# Designing a minibinder against a DUF4430 domain-containing protein

A protein surface that mixes exposed backbone, greasy side chains and scattered charges poses a chemical problem: a partner must bury the nonpolar parts while replacing the hydrogen bonds that polar groups lose when water leaves. A 90-residue minibinder faced such a site on the DUF4430 domain-containing protein from Candidatus Magasanikbacteria. Every structure and outcome here was computed from a model of the complex, with nothing measured.

Target sequence: MRIYKLTALLLALPILGLGCSSSQKVTTNVYTVNIQTSEEQTTTRIVSLPEEEITMNDLLDAVGIQTKEITQGEHVIITSFDGVIATKSKAWHLYLNNYPATLTNLAHMPVRASDIIEWKYESN

Starting binder: QKEKRRRRRRAAFTITIKTKKGTIEIYIRPPGDLDPDNPEEDLEELENYVKDAIEHLIKNFPLSDAEIKKIEKAFKELEEIFKELIKKSQ

Structure prediction before any mutation:
């Protein structure tokens, strides 16, 4: 009863043989962003998009994440991620395909649906 | 009477699923150019989008039969909301 207001538990359709008689399925690409604000708090945001490759900024916009950043030389420092402000003791770090990623201009950082994308708010 | 009303609205629906391993939020964006003359096409796109997201979800999270049934119910409710949005865009 709390579902009709745009927040709902997702019901899985039977994956085997959905009975939809679509003339042609539109190809979409599912992007996943894992967000860890603490060792015990993880949120996964999922969005399906028509593009096979987008920028990190495009992806974050698509899943409703706003960032604030400053540029220092060739590096970008995230000062706020989804309203959570970086502090002296904790900062936002990006991991791509299980490796730490160097933060550069997010508007030019390519990402693909096959990428494992994790943003972690963790101790420096 | 403004043609700018035909532009895509940046509307996103969120389905939130709480699992034993964490919280999943699925962002569903209606087609960028809703076509009030072709609502069945808009609904097909929504259905495909949700189906693809569900397949990805099952790949990454083990879901119980009860969680799957709840997801099916939420999807049906979302379809009704989307149908209302198409009618209001006419």
């Amino acid at each position: 009863m709390r579902i009709y207001k745009l927040t709902a538990l997702l019901l899985a359709l039977p994956i085997l043989g959905l009975g939809c008689s679509s003339s042609q399925k539109v190809t979409t690409n599912v992007y996943t962003v894992n967000i860890q604000t603490s060792e015990e708090q993880t949120t996964t945001r999922i969005v399906s998009l028509p593009e096979e490759e987008i920028t990190m900024n495009d992806l974050l916009d698509a899943v409703g994440i706003q960032t604030k950043e400053i540029t220092q030389g060739e590096h970008v420092i995230i000062t706020s991620f989804d309203g959570v402000i970086a502090t002296k003791s904790k900062a936002w770090h990006l991991y791509l395909n299980n490796y730490p990623a160097t933060l550069t201009n997010l508007a030019h950082m390519p990402v693909r649906a096959s990428d494992i994308i994790e943003w972690k708010y963790e101790s420096n | 009477q403004k043609e700018k009303r035909r532009r895509r609205r940046r509307a996103a629906f969120t389905i939130t699923i709480k699992t034993k391993k964490g919280t999943i939020e699925i962002y569903i964006r209606p087609p960028g150019d809703l076509d009030p003359d072709n609502p069945e096409e808009d609904l097909e796109e929504l259905e495909n989008y949700v189906k693809d997201a569900i397949e990805h979800l099952i790949k990454n999270f083990p879901l119980s039969d009860a969680e799957i049934k709840k997801i099916e119910k939420a999807f049906k409710e979302l379809e009704e909301i989307f149908k209302e949005l198409i009618k209001k865009s006419q």

At the start, the binder's second strand paired with the backbone of target Thr42, Thr44 and Ile46. Its second helix reached target Thr28, Val30, Thr32 and Ser48. All mutations were in the binder, and each round was built on and compared with the running best, initially this design.

## Round 1: Glu25 to Leu, Phe75 to Met

Predicted binding was reduced, and the pair was dropped. Glu25, on the second strand, had formed a salt bridge with target Arg45, which uncharged leucine cannot do. Phe75, in the third helix, had no stable contact. The lost charge was a plausible cause, but the variant could not be placed reliably on the target.

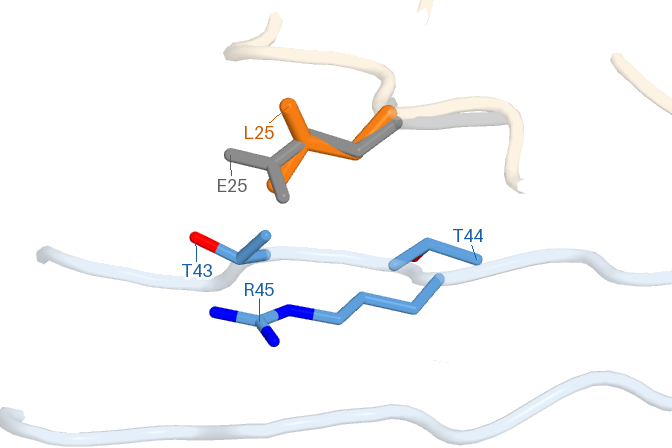
Glu25 to Leu on the earlier pose near target Thr43, Thr44 and Arg45, with the old side chain gray, the new one orange and target residues blue. In every panel, a dashed line is a polar contact in that particular model; the description keeps to bonds found in a majority of the models.

## Round 2: Ile54 to Leu, Glu72 to Tyr

These mutations left predicted binding essentially unchanged and were not kept. Although the binder shifted, neither position, in the second and third helices respectively, engaged the target steadily before or after.

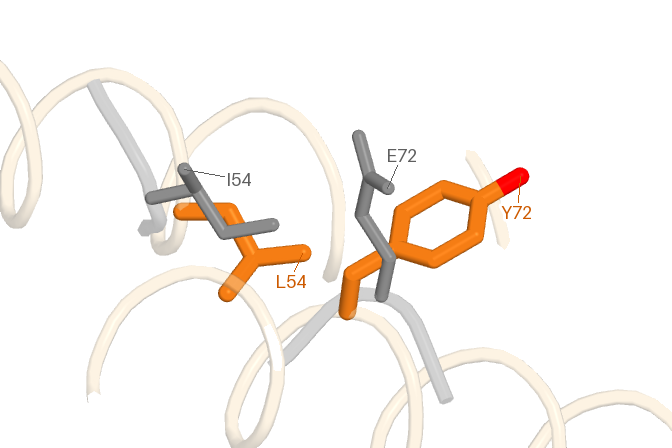
Glu72 to Tyr and Ile54 to Leu, with the old binder laid onto the new pose and no target residue close enough to draw.

## Round 3: Thr14 to Asn, Lys18 to Leu, Lys51 to Tyr, Ile54 to Leu

Predicted binding stayed about level, so the running best stood. The first-strand positions, 14 and 18, remained off the interface. On the second helix, Tyr51 gained contact with target Leu6 and Leu10, and Leu54 with target Leu6. These nonpolar pairings looked sensible but brought no net benefit.

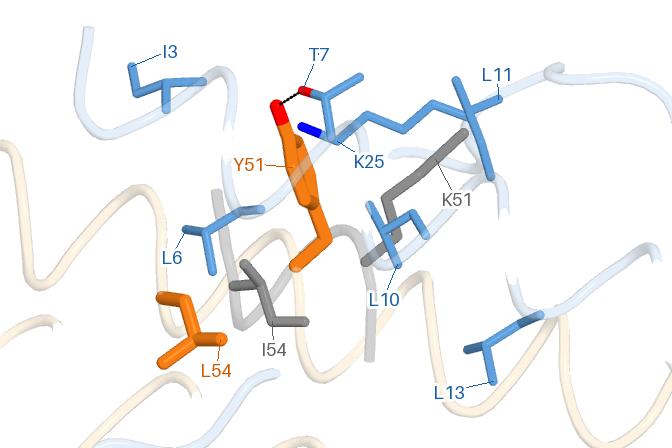
Lys51 to Tyr and Ile54 to Leu near target Leu6, Leu10 and Leu13.

## Round 4: Thr16 to Ile, Glu72 to Phe

There was no appreciable change in predicted binding, and neither mutation was retained. Both positions had lacked steady contacts. Ile16 now grazed the target's N-terminal helix, while Phe72 lay against target Leu9, Leu10, Leu11 and Leu13. The contacts did not explain why covering these leucines gained nothing.

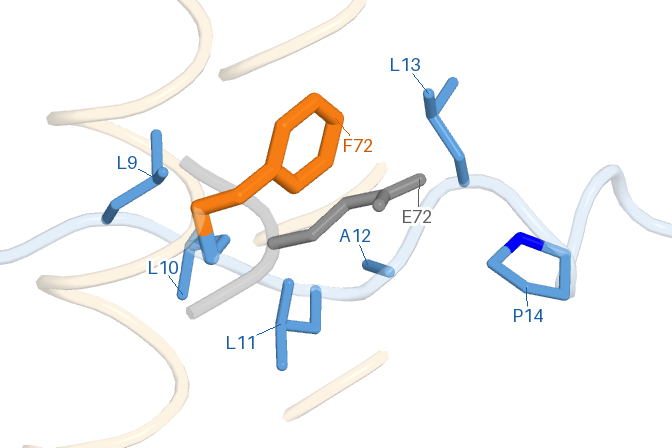
Glu72 to Phe beside target Leu9, Leu10, Leu11 and Leu13.

## Round 5: Phe13 to Ile, Glu25 to Asp

This pair reduced predicted binding and was discarded. No dependable pose emerged. Aspartate kept the charge of Glu25 but, being one carbon shorter, may have reached target Arg45 poorly. Alternatively, shrinking Phe13, a first-strand residue outside the interface, may have disturbed the fold.

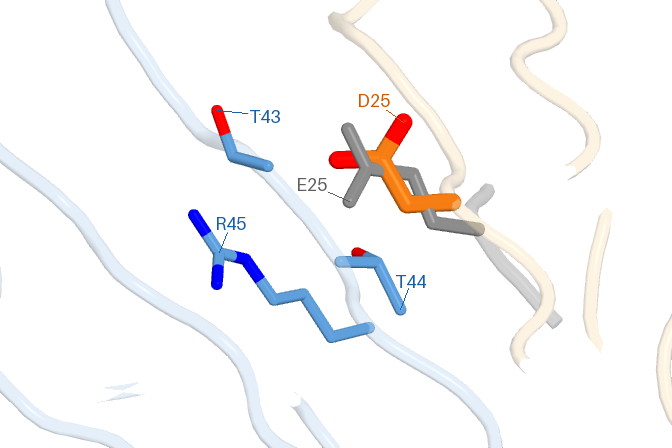
Glu25 to Asp beside target Thr43, Thr44 and Arg45.

## Round 6: Arg29 to Tyr, Tyr49 to Ser

Predicted binding improved, making this the running best. Loop residue Arg29 had hydrogen-bonded to the backbone of target Asp61 and Ala62. Tyrosine kept the bond to Ala62 and added packing against target Val47, suiting a spot both polar and greasy. On the second helix, Ser49 gave up its predecessor's packing against target Ser48 but still made a hydrogen bond there. The binder resettled, bringing His56 against target Ile46, and either mutation could have been responsible.

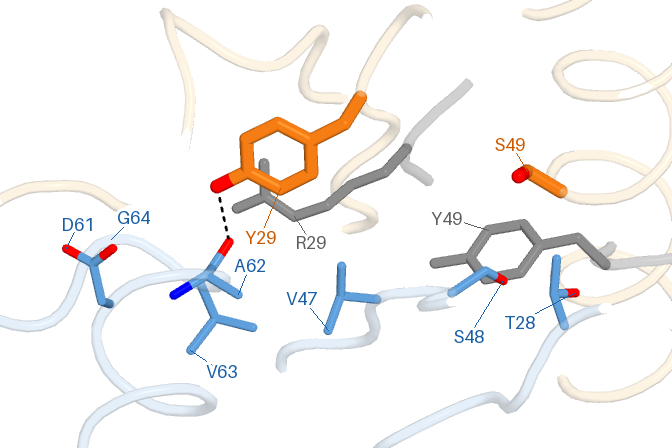
Arg29 to Tyr and Tyr49 to Ser near target Val47, Ser48, Asp61 and Ala62.

## Round 7: Arg7 to Gly, Glu40 to Ser, Glu47 to Leu, Leu57 to Ala

Together these reduced predicted binding, and none was carried forward. Arg7, in the first helix, had rested against target Asp61; glycine lost that contact and tends to weaken helices. Ala57 only brushed target Ile46, which leucine had covered, and binder His56 also left it. Positions 40 and 47 made no steady contact either way.

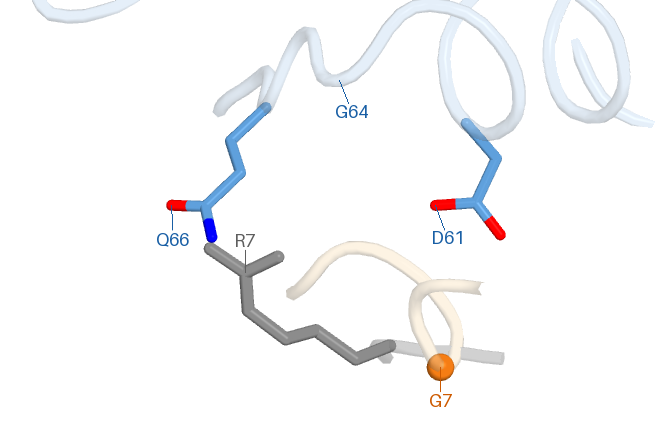
Arg7 to Gly near target Asp61, Gly64 and Gln66.

## Round 8: Ala53 to Val, Ile71 to Leu

A large improvement in predicted binding made this the running best. Ala53, on the second helix, had skimmed target Val30 and Ser48; the bulkier valine also reached target Ile46, though lightly. On the third helix, Leu71 met target Leu6, where isoleucine had made no stable contact. The pose shifted, and binder Glu45 gained target Val26. Better nonpolar fit probably helped, although the two mutations were not separated.

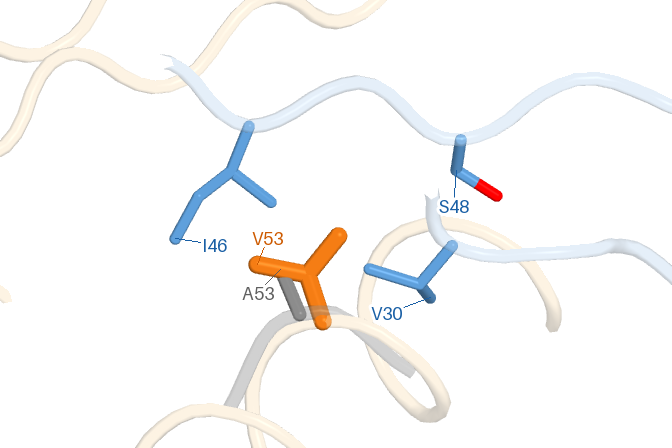
Ala53 to Val facing target Val30, Ile46 and Ser48.

## Round 9: Gln1 to His, Tyr29 to Leu, Asp52 to Tyr, Ile68 to Met

Predicted binding fell, and the set was rejected. Leu29 still touched target Val47 but, lacking a hydroxyl, lost the hydrogen bond to target Ala62. Tyr52 replaced a hydrogen bond to target Thr28 with simple packing, and Met68 loosened the third helix's contact with target Leu6. His1 found target Ile70 and Gln72, apparently too little compensation.

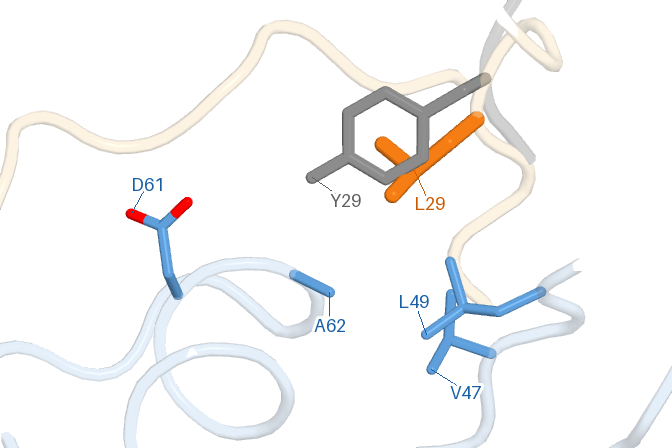
Tyr29 to Leu near target Val47, Leu49, Asp61 and Ala62.

## Round 10: Ile24 to Thr, Asp52 to Glu

The result was reduced predicted binding, so the running best held. Glu52 preserved the hydrogen bond to target Thr28. On the pairing strand, however, Ile24 had packed against target Ile46, whereas the smaller, polar threonine only grazed target Thr42 and Thr44. The binder adopted a different pose, which either mutation might have caused.

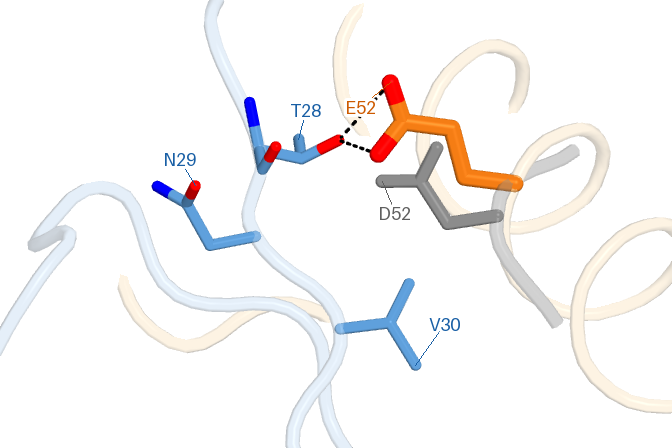
Asp52 to Glu near target Thr28, Asn29 and Val30, with the old binder laid onto the new pose.

## Round 11: Arg9 to Gly, Ile26 to Leu, Asn48 to Gln, Leu57 to Ala

Predicted binding was improved, and all four mutations entered the running best. Leu26 on the strand and the longer Gln48 on the second helix turned glancing contacts into packing against target Ile46 and Thr28, respectively. Gly9 remained off the interface, and Ala57 left it. As the pose adjusted, binder Arg7 reached target Leu49 and binder Glu45 reached target Pro50. Leu57 to Ala had also appeared in round 7, so its own effect remained uncertain.

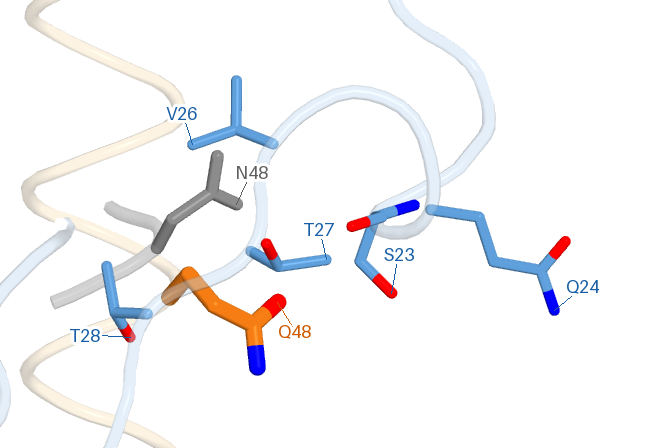
Asn48 to Gln near target Val26, Thr27 and Thr28.

## Round 12: Glu25 to Met, Leu71 to Ile

This variant had reduced predicted binding and was set aside. Met25 kept the backbone pairing and side-chain packing of glutamate but lost the salt bridge to target Arg45. Returning position 71 to isoleucine removed its contact with target Leu6. Both losses echoed earlier rounds, and either could account for the decline.

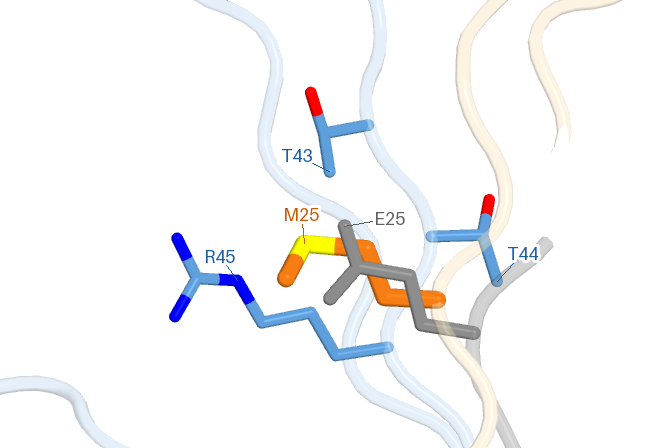
Glu25 to Met beside target Thr43, Thr44 and Arg45.

## Round 13: Glu47 to Asp, Leu63 to Ile, Asp65 to Asn, Phe82 to Val

Predicted binding was effectively unchanged, and the running best remained. Shortening Glu47 weakened the second helix's packing against target Leu13 and Ile15, while Val82 on the third helix gained target Leu16, perhaps offsetting that loss. Position 63 stayed out of contact, and position 65 still only brushed target Arg2.

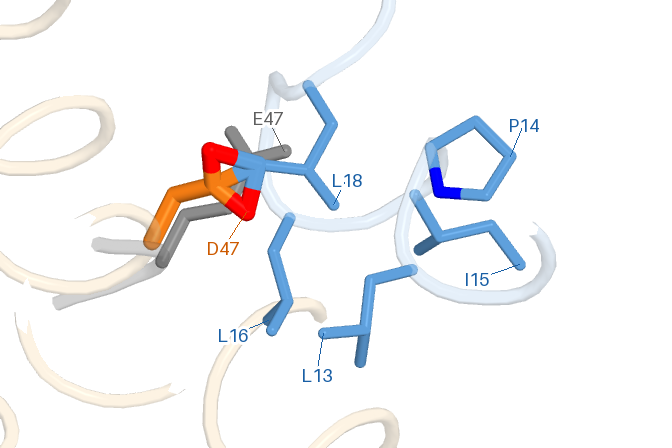
Glu47 to Asp near target Leu13, Ile15 and Leu16.

## Round 14: Tyr27 to Trp, Glu44 to Trp, Lys51 to Met, Phe75 to Trp

These four made little difference to predicted binding and were not adopted. On the strand, Trp27 lost tyrosine's hydrogen bonds to target Arg45 and Val63 but kept the packing and extended it to target Gly64. Trp44 touched target Val26 as glutamate had, and Met51 traded target Leu13 for Leu10. Phe75 had by now come to cover target Leu9, Leu10 and Leu13; tryptophan retained only Leu9. The larger rings offered no net advantage.

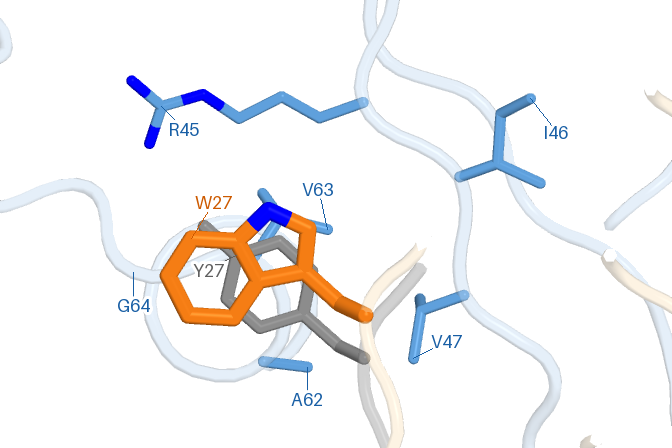
Tyr27 to Trp near target Arg45, Val47, Val63 and Gly64.

## Round 15: Asp33 to Leu, Ile54 to Val

Predicted binding declined, and the pair went no further. Loop position 33 had no steady contact in either form. Ile54 had spanned target Leu6 and Leu10, but valine, one carbon smaller, reached only Leu10. Binder Ile68 and Phe75 also lost contacts with that target helix, suggesting looser nonpolar packing.

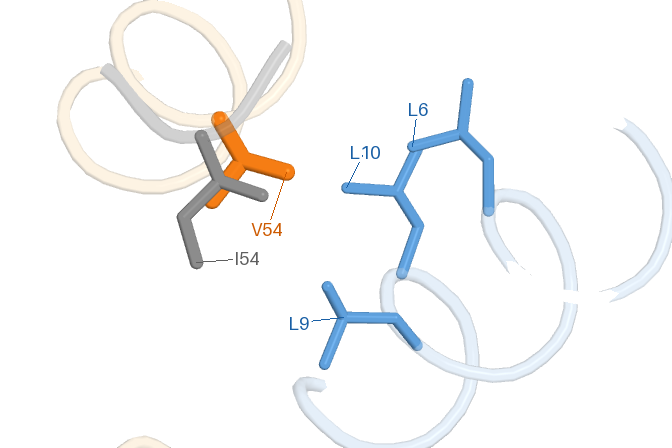
Ile54 to Val facing target Leu6, Leu9 and Leu10.

## Round 16: Ile24 to Trp, Tyr27 to Phe, Ser49 to Asp, Phe75 to Ser

Predicted binding was sharply reduced, with no reliable pose, and the set was discarded. Phe27 lacked tyrosine's hydroxyl, although round 14 had tolerated that loss. Ser75 removed a ring from the target's leucines, Trp24 added bulk to the pairing strand, and Asp49 put a charge where serine had met target Ser48. No single cause could be identified.

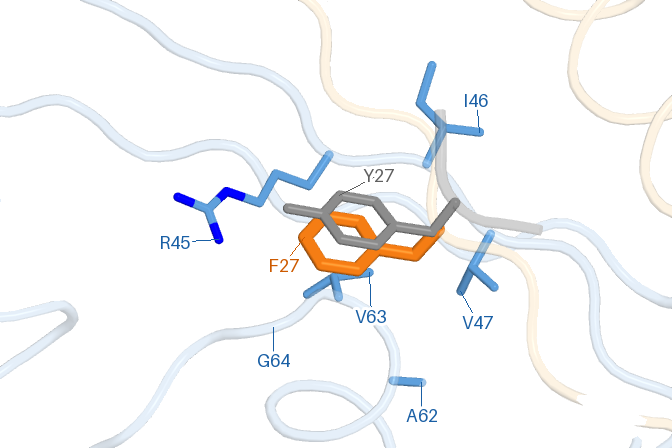
Tyr27 to Phe on the earlier pose, near target Arg45, Val47 and Val63.

## Round 17: Glu44 to Asp, Leu78 to Val

A large reduction in predicted binding ruled out this pair. Asp44 lost glutamate's contact with target Val26, and binder Arg7, Glu45 and Glu47 lost contacts as the pose moved. Position 78 had no steady target contact before or after. Aspartate and valine both favor helices less than the residues they replaced, which may have unsettled the second and third helices.

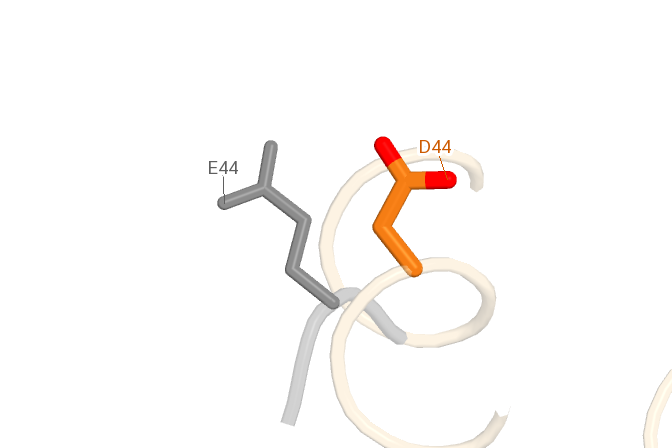
Glu44 to Asp, with the old binder laid onto the new pose and no target residue close enough to draw.

## Round 18: Lys20 to Ser, His56 to Gln

These mutations greatly reduced predicted binding and were not kept. Loop position 20 remained off the interface. His56, on the second helix, had packed against target Val30, Thr32 and Ile46; glutamine kept Val30 and Ile46 and hydrogen-bonded to Thr32. That modest exchange hardly explained the drop, though the accompanying shift pulled binder Asp52 from target Ser48 and binder Glu45 from target Pro50.

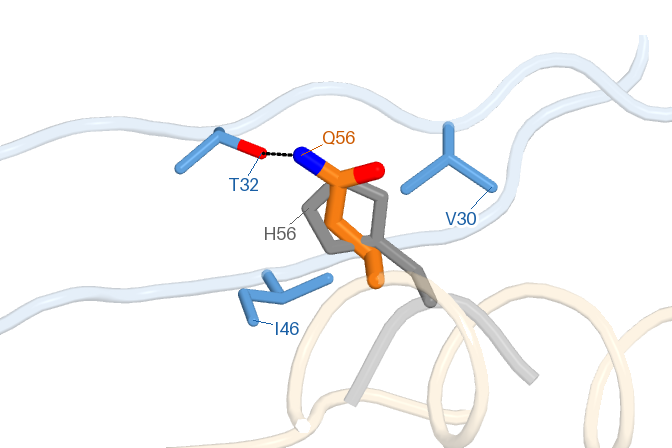
His56 to Gln among target Val30, Thr32 and Ile46.

## Round 19: Glu40 to Asp, Lys73 to Glu

Predicted binding dropped steeply, leaving the running best in place. Glu40, on the second helix, had lain against target Leu18, a contact the shorter aspartate lost. Binder Lys21, Glu45 and Glu47 also lost contacts as the pose shifted. Position 73 had no steady target contact, but reversing its charge may have affected the binder's own helices.

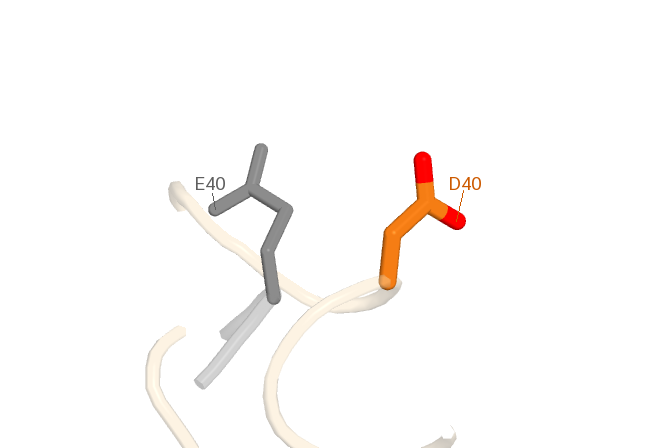
Glu40 to Asp, with the old binder laid onto the new pose and no target residue close enough to draw.

## What this target wants from a binder

The best design overall came from round 11 and carried the mutations of rounds 6, 8 and 11. Its predicted binding was greatly improved over the start, and its interface was modelled with confidence.

Final binder: QKEKRRRRGRAAFTITIKTKKGTIELYIYPPGDLDPDNPEEDLEELEQSVKDVIEHAIKNFPLSDAEIKKLEKAFKELEEIFKELIKKSQ

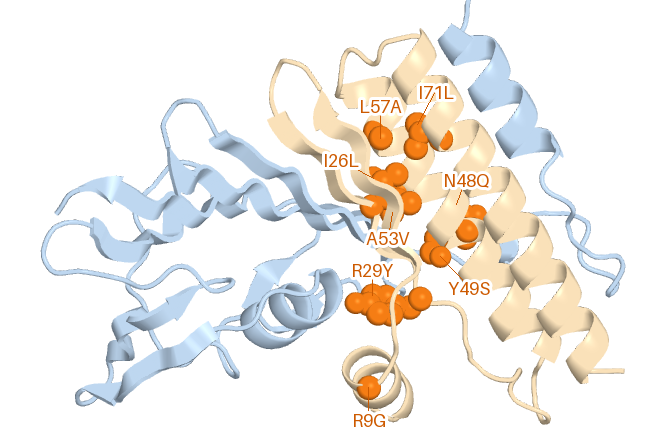
The final complex, with the target pale blue, the binder pale orange and side chains that differ from the start as orange spheres.

The predictions favored a strand paired with target Thr42 to Ile46, presenting glutamate at binder position 25 to target Arg45 and leucine at 26 to target Ile46. They favored an aromatic ring at 27 and, at 29, a tyrosine able to both cover target Val47 and hydrogen-bond to target Ala62.

On the binder's second helix, the preferred arrangement placed Val53 and His56 over target Ile46, with Gln48 and Asp52 meeting target Thr28. Nonpolar binder residues Ile54, Ile68, Leu71 and Phe75 covered the target's leucine-rich N-terminal helix. Binder Lys4, Arg7 and Arg8 formed salt bridges with the acidic patch of target Glu51, Asp58 and Asp61, though their contribution was never isolated.

The predictions argued against replacing binder Glu25, shortening Glu40, Glu44 or Ile54, and exchanging Tyr29 or His56, while extra aromatic bulk alone offered no evident reward. Because every round combined mutations, these preferences remained inferences about individual positions.